The target is a RidA family protein from Pseudomonas, with this sequence: MAASQPHGKNTAYWGVSWEEGYGYPQARKVGNEIYISGQFNHDEEGNLVAPAPLNSEGKPSDFSSIGEQMRVSYDNIAKLLALYGATLNDVVEETLYVLDMDAAFAVVGDVRKAAYRTERPQCASNIIGVSRLAQRSQLIEIVCKAVIGSSAD

Its site combines a helix face with neighbouring loops, and the 65-residue minibinder placed there starts as: MRARYRGYEFVVGDPYPDFYLVPVAPRRPGDDDPLLRRARFLRIPRDGLTPETVADLVREYLDRQ

Structure prediction before any mutation:
């Protein structure tokens, strides 16, 4: 927990093993700003939800689970925000890092609208293709910044 | 709101349209803020509830733990 001790009450952790190995918090609050480390499709025990199947080379062979991975990633963001009394409505900027752009675009609209619970999510949104994410069976990772009190009400 | 009850701490924040998402964690001796470590997350239907009524429901839930 490399940077959390002086600001322990303003940092959040899942309690999963990779936090200690890498050395980072899941979220850091500075005033009304909440910086959320990239969230992905893990459950409360750190196991992947809807992991992509892997080929013999250890790489994803099928991207059809990207929608469920996206949904779980947003659920984890919502849980972190709730620790500060905030909701996804406080998110001002997000970046979705995806392994397969076509698979992501096929589902992203519906998944985001469901997660934000509106036909018109109001945050700045970026979707970026990458060659690799931290977990081999992971297809997406979502980074967010929230500002408490930024919602339209 | 942040509240303490029967050895637990919980936060009732702004609701989503359909529900409140309420983190709840037991407090341990020496813990400064257990909600920032391992919290359970209750989904309480909004149903016209206020944050105070939600807090009452959380306390009832904790009475059964």
């Amino acid at each position: 927990m490399a940077a959390s001790q002086p600001h322990g009450k303003n940092t959040a952790y899942w309690g999963v093993s990779w936090e200690e190995g890498y050395g980072y918090p899941q979220a850091r609050k500075v005033g009304n700003e909440i910086y959320i480390s990239g969230q992905f499709n893990h459950d409360e025990e750190g196991n992947l939800v809807a992991p992509a199947p892997l080929n013999s080379e250890g790489k994803p062979s099928d991207f059809s689970s990207i929608g469920e991975q996206m949904r779980v990633s947003y659920d984890n963001i919502a849980k972190l925000l709730a620790l500060y009394g905030a909701t996804l409505n406080d998110v001002v900027e997000e970046t979705l890092y995806v392994l397969d752009m076509d698979a992501a675009f096929a589902v992203v609209g519906d998944v985001r609208k469901a997660a934000y619970r509106t036909e018109r999510p109001q945050c700045a949104s970026n979707i970026i293709g990458v060659s690799r994410l931290a977990q081999r069976s992971q297809l997406i990772e979502i980074v967010c910044k929230a500002v408490i009190g930024s919602s339209a009400d | 709101m942040r509240a303490r009850y029967r050895g637990y701490e919980f936060v009732v924040g702004d609701p989503y349209p359909d529900f409140y998402l309420v983190p709840v964690a037991p407090r341990r001796p020496g813990d400064d803020d257990p909600l920032l470590r391992r919290a359970r997350f209750l989904r309480i239907p909004r149903d016209g509830l206020t944050p105070e009524t939600v807090a009452d429901l959380v306390r009832e839930y904790l009475d059964r733990q």

Every structure and change in binding described here comes from computational prediction, with no laboratory measurement.

Initially, binder strand residues L21, P23 and F41 cover the target helix around K79, A82 and L83. Binder residues 16 to 19 gather around target R117, while binder L36 touches target A12 and L83. Each variant mutates the baseline, the best binder so far, and is compared with it.

Q: What do D14H, L21V and R38N do to the starting design?

A: They give a large predicted loss. Binder L21 originally rests against target A78, K79 and A82, and a shorter valine may cover that helix poorly. The variant cannot be placed reliably, however, so the cause is uncertain.

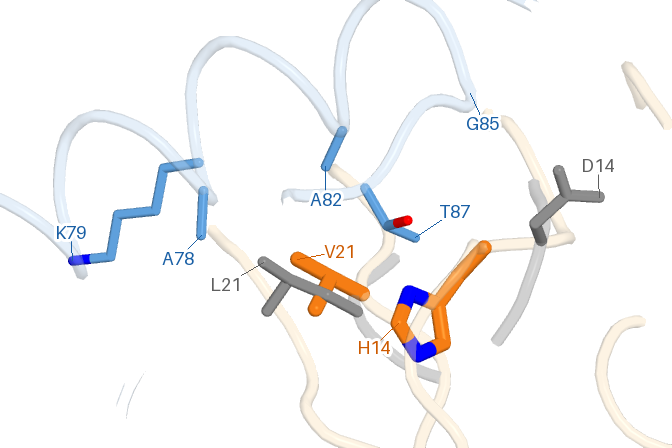
D14H and L21V overlaid on the earlier pose, with old side chains gray, new ones orange and target residues, including K79, A82 and G85, blue. In every panel, a dashed line is a polar contact in that particular model; the description keeps to bonds found in a majority of the models.

Q: How do Y16E, D18S and D33E fare?

A: The variant ranks worse. In the baseline, binder Y16 lies against target T87 and R117, and binder D18 forms a salt bridge with that arginine. Losing the ring and the bridge could matter, but there is no dependable pose to confirm it.

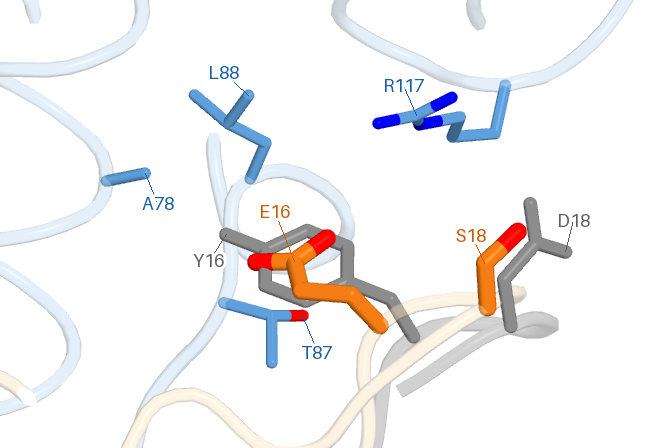
Y16E and D18S near target T87, L88 and R117.

Q: What happens with D14K, F19R and D33M?

A: The combination is predicted to be beneficial and becomes the baseline. Where binder D33 only grazes target K9, methionine settles against target K9, L83 and Y84, a plausible home for a flexible nonpolar chain. Binder K14 keeps the backbone hydrogen bond to target G85, adds one to S151 and removes a like-charge pairing with D90. Binder R19, meanwhile, puts positive charge beside target R117. The pose shifts too, and no single mutation can take the credit.

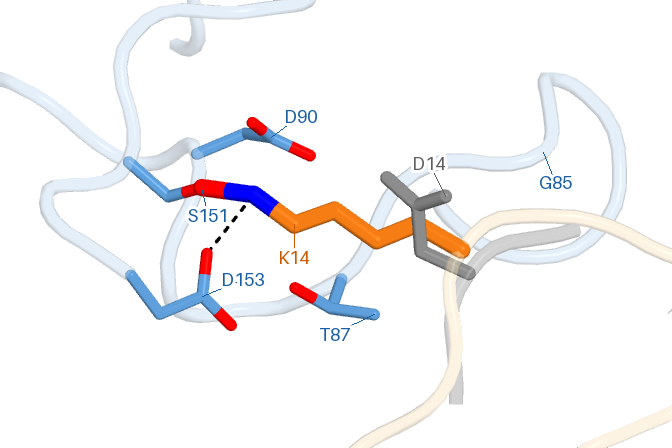
D14K with target G85, T87, D90 and S151.

Q: What is the effect of D32N and R37K?

A: It is a predicted loss. Binder K37 keeps arginine's contacts with target W14, G15 and E44, and binder N32 comes to rest on target K9. These contacts do not explain the decline.

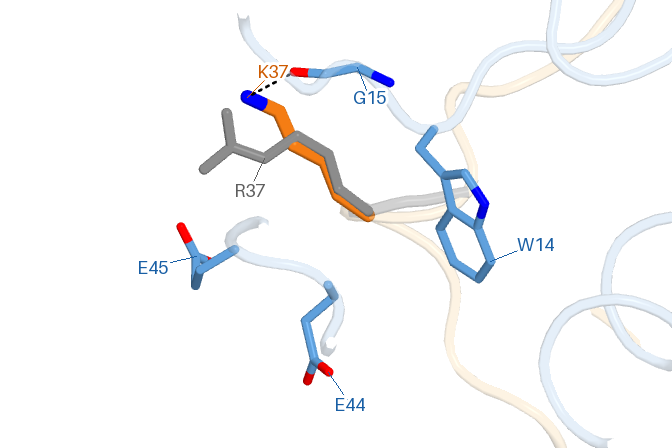
R37K beside target W14, G15, E44 and E45.

Q: How does the design respond to L36V and A39V?

A: It ranks better, and both mutations are carried forward. Binder V36 retains target W14 and the backbone bond to Y13 but gives up target K79, L80 and L83. Binder V39 now reaches L83, which alanine does not, and binder M33 gains a backbone bond to target G8. Redistributing nonpolar bulk may seat the loop better.

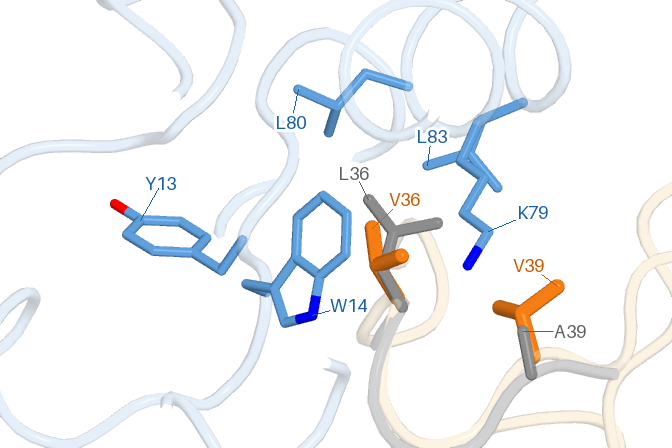
L36V and A39V with target Y13, W14 and L83.

Q: What follows from R19L and P34S?

A: A large predicted loss follows, with no trustworthy pose. Leucine removes the binder's like charge beside target R117, which might seem helpful. Binder P34 only brushes target Y13 and L83, but its rigid ring may shape the loop. The two effects cannot be separated.

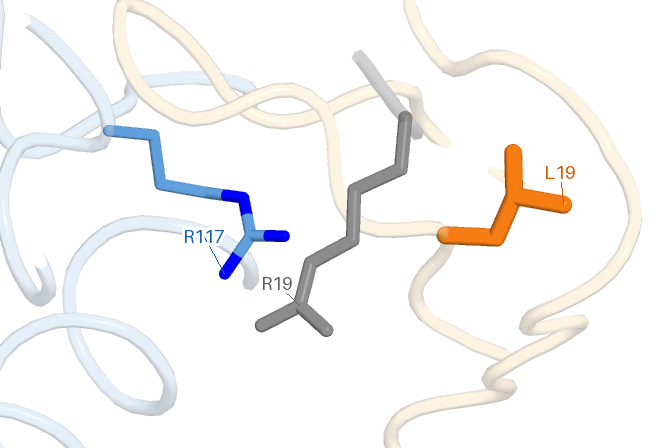
R19L overlaid on the earlier pose beside target R117.

Q: Where do D18K, D31G and M33Y rank?

A: They rank far worse. Binder K18 cannot keep the salt bridge to target R117, and binder G31 loses the backbone bond to target K9. Binder Y33 merely skims the target, abandoning methionine's place against target K9, A12, L83 and Y84. Its ring may fit poorly there, though any of these mutations could contribute.

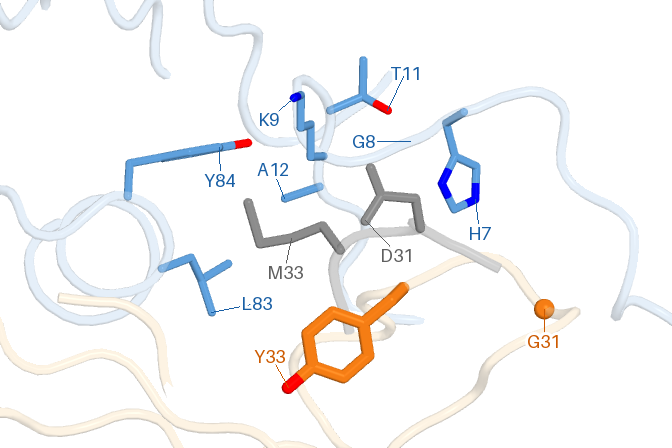
M33Y and D31G with target H7, G8, K9, L83 and Y84.

Q: What comes of M33D and V36R?

A: The pair is predicted to be strongly deleterious. The pose shifts and neither new residue holds a lasting contact, so their backbone bonds to target H7, G8 and Y13 disappear. Charged groups probably substitute poorly for the nonpolar chains that meet target L83, Y84 and W14.

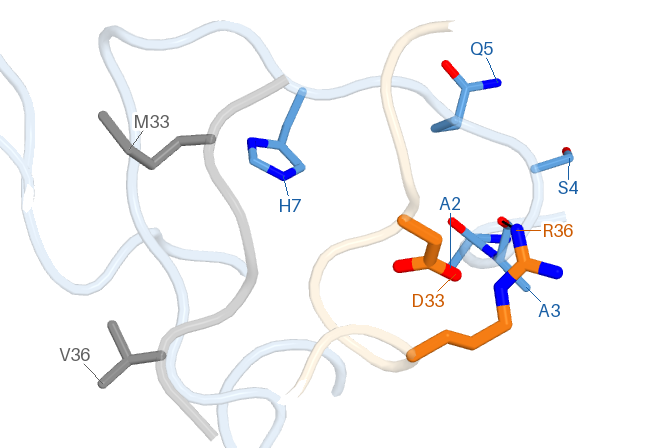
M33D and V36R near target A2 to Q5 and H7, with the old binder overlaid on the new pose.

Q: How do P17N and D32H compare with the baseline?

A: They rank worse. Binder N17 adds hydrogen bonds to the backbone of target Y116 and R117, but binder H32 loses aspartate's bonds to the backbone of target H7 and G8. Binder Y16 also loses its bond to target L88. The new contacts apparently fail to compensate.

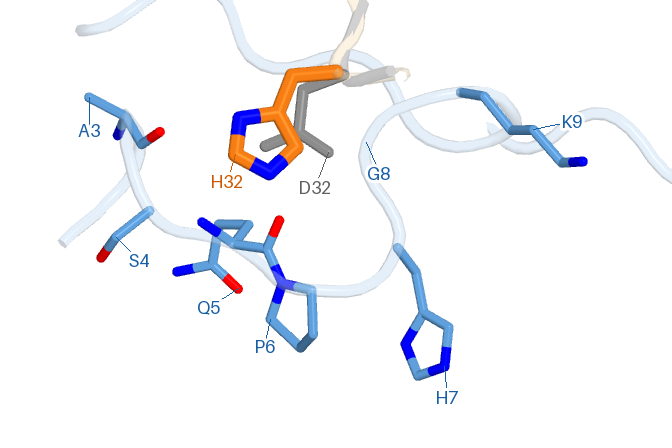
D32H alongside target P6, H7, G8 and K9.

Q: What do G13H and P23L bring?

A: They bring a large predicted loss. In the baseline, binder P23 sits against target A82 and L83, and binder G13 lies at the edge of target G85. Larger residues may crowd this helix end, although no reliable pose is available to check.

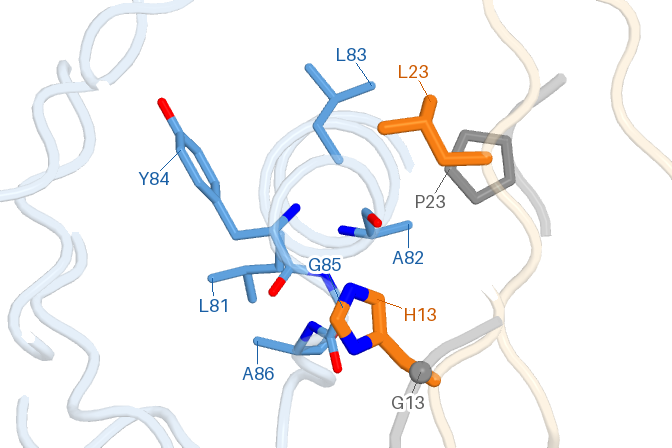
P23L and G13H overlaid on the earlier pose near target A82, L83 and G85.

Q: What about L21M, R28D and L35V?

A: This variant ranks far worse. Binder M21 adds contact with target K79, but binder V35 only grazes target Y13 and G15, where leucine fits closely. Binder D28 loses a faint contact with target H7, and binder D32 and M33 lose their bonds to target G8. A looser loop may outweigh the extra helix coverage.

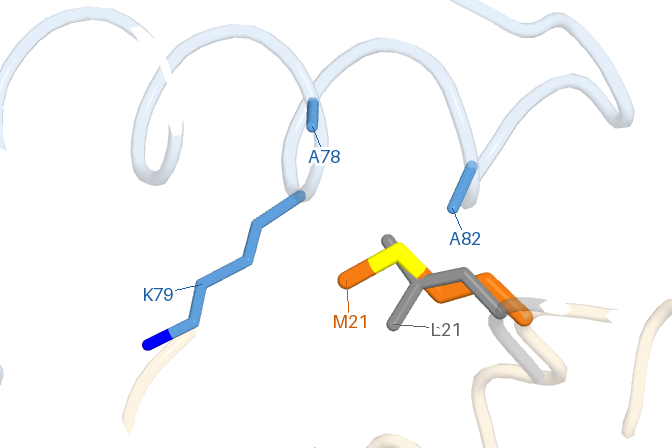
L21M with target A78, K79 and A82.

Q: What happens when K14D, R19F and M33D restore the starting residues?

A: The result is a large predicted loss. Binder D14 keeps the backbone bond to target G85 but sits near the like-charged D90, and binder F19 still meets target R117. Binder D33 touches target K9 and Y13 and bonds to T11, yet leaves target A12, L83 and Y84. That lost nonpolar contact is a plausible cause.

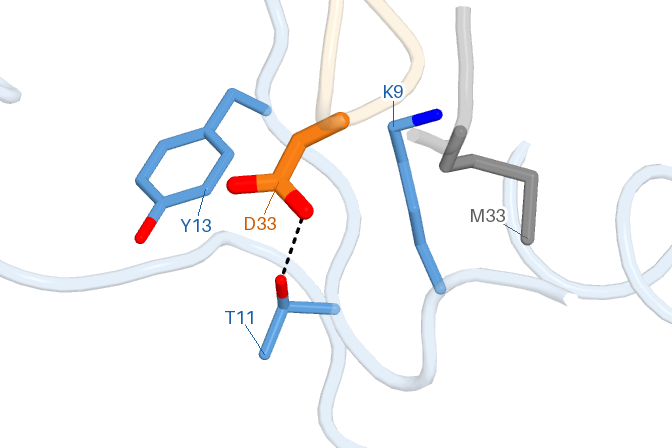
M33D near target K9, T11 and Y13, with the old binder overlaid on the new pose.

Q: How do V36F, R37E and F41N affect the design?

A: They are predicted to be strongly deleterious, and the binder's placement becomes uncertain. R37E reverses a charge that pairs with target E45, F41N removes a ring lying on target K79, and V36F adds bulk beside target W14. Each could contribute.

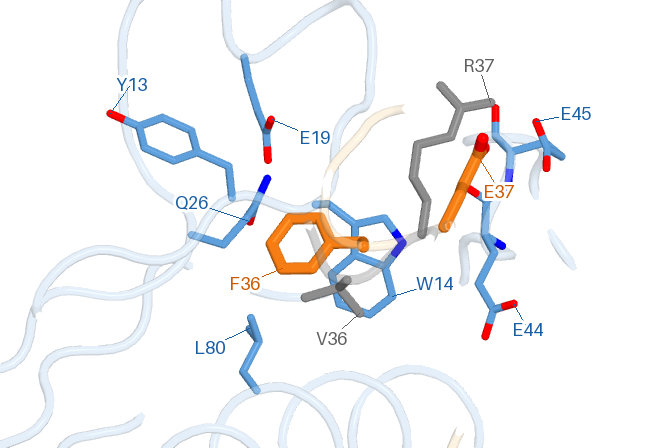
R37E and V36F overlaid on the earlier pose near target Y13, W14, E44 and E45.

Q: What results from K14N, L35R and V36Y?

A: The variant ranks far worse. Binder Y36 gains contacts with target E44 and K79, including a hydrogen bond to the lysine. However, binder R35 loses target G15, binder N14 loses the bond to target S151, and binder D32 no longer rests on target H7. Accommodating larger residues may disturb the surrounding interface.

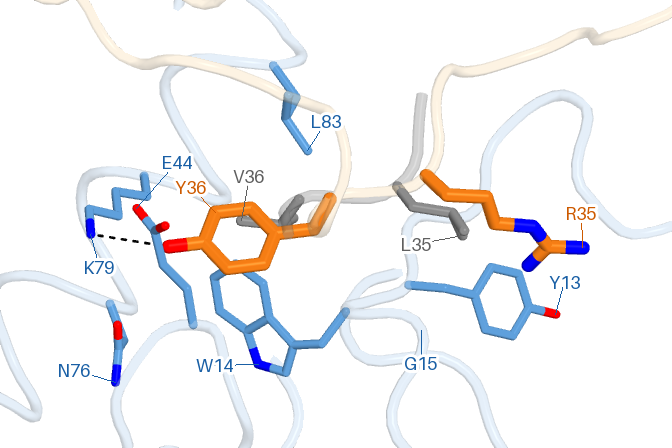
V36Y and L35R with target Y13, W14, E44 and K79.

Q: How does P23A fare together with M33D and V36R?

A: The set gives a large predicted loss. Binder A23 still meets target A82 and L83, but the pose shifts and binder D33 and R36 again detach. That pair ranks far worse even without P23A, so little can be inferred about alanine.

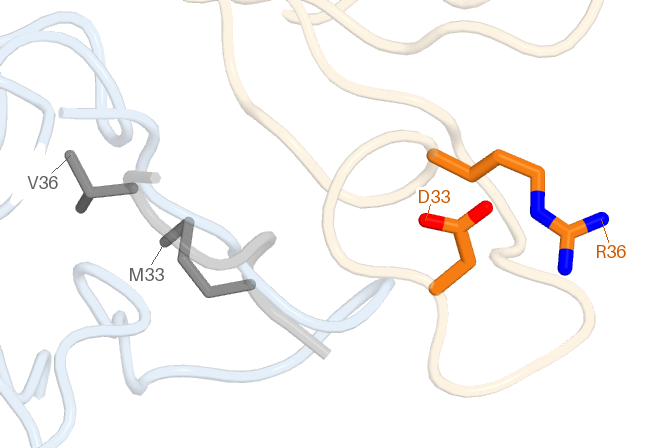
M33D and V36R, with the old binder overlaid on the new pose.

Q: What is the outcome of V11I, P17D and M33D?

A: They are predicted to be strongly deleterious, leaving no credible pose. Binder V11 and P17 touch the target only lightly in the baseline, so removing the well-seated M33 is the likeliest explanation, though it is not isolated.

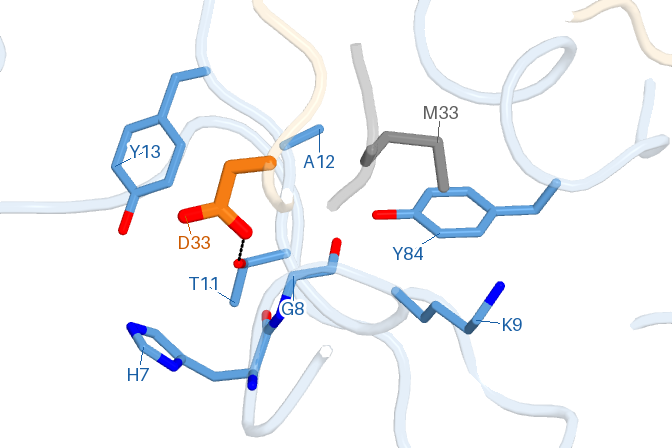
M33D with target H7, G8, K9, A12 and Y84.

Q: What do K14D, R19F and D47A do?

A: They yield a predicted gain and form the new baseline. Binder D14 keeps the backbone bond to target G85 despite nearby D90, binder F19 lies on target R117 without arginine's charge repulsion, and binder position 47 has no lasting contact before or after. The source of the gain is unclear. Still, the same reversions rank far worse alongside M33D, which supports methionine as important.

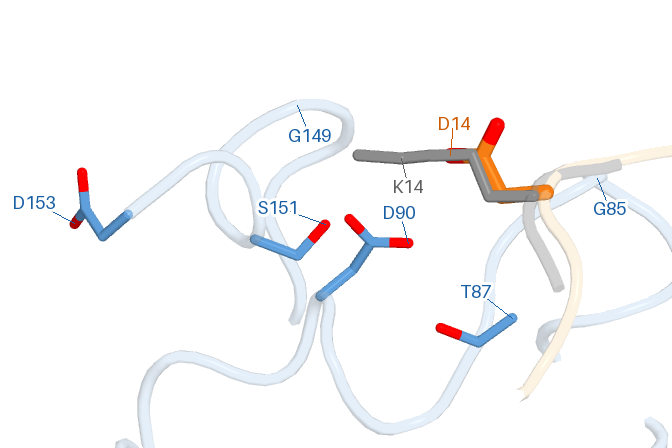
K14D with target G85, T87, D90 and S151.

Q: How do L35R, R37V and R43E rank?

A: They rank far worse. R43E removes a like charge near target R117, but the pose shifts. Binder R35 leaves target Y13 and G15, and binder V37 loses the bonds to target W14 and G15 and the salt bridge to E45. Relieving one repulsion seemingly cannot offset displacing this loop.

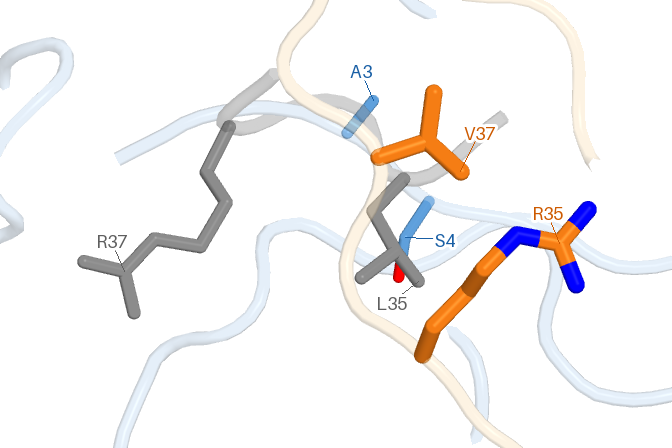
R37V and L35R near target A3 and S4, with the old binder overlaid on the new pose.

The best design overall carries D33M, L36V, A39V and D47A. It ranks far better than the start and has a confidently predicted interface. Its sequence is: MRARYRGYEFVVGDPYPDFYLVPVAPRRPGDDMPLVRRVRFLRIPRAGLTPETVADLVREYLDRQ

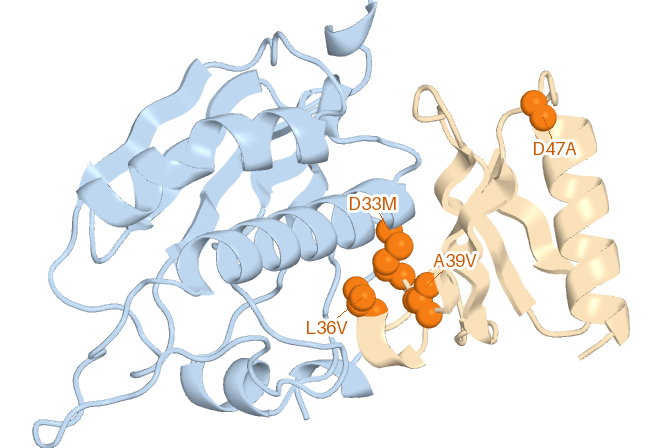
The final complex, with the target pale blue, the binder pale orange and side chains that differ from the start as orange spheres.

The predictions favor a binder whose residues 31 to 37 follow the target loop from P6 to G15, secured by hydrogen bonds to its backbone. Within this binder stretch they favor aspartate at 32, methionine at 33 reaching target L83 and Y84, leucine at 35, a compact valine at 36 against target W14, and arginine at 37 near target E45. Elsewhere, nonpolar binder residues L21, P23 and F41 cover the helix, and the rings of binder Y16 and F19 meet target R117. Binder position 14 bonds through its backbone and appears to tolerate either charge.

Because the mutations come in groups, these individual preferences remain inferences. The predictions argue against aspartate or tyrosine at binder position 33, arginine at 35, aromatic or charged residues at 36, replacing R37, and added bulk at 13 and 23. Above all, they favor keeping the binder and target loops paired over adding contacts elsewhere at that pairing's expense.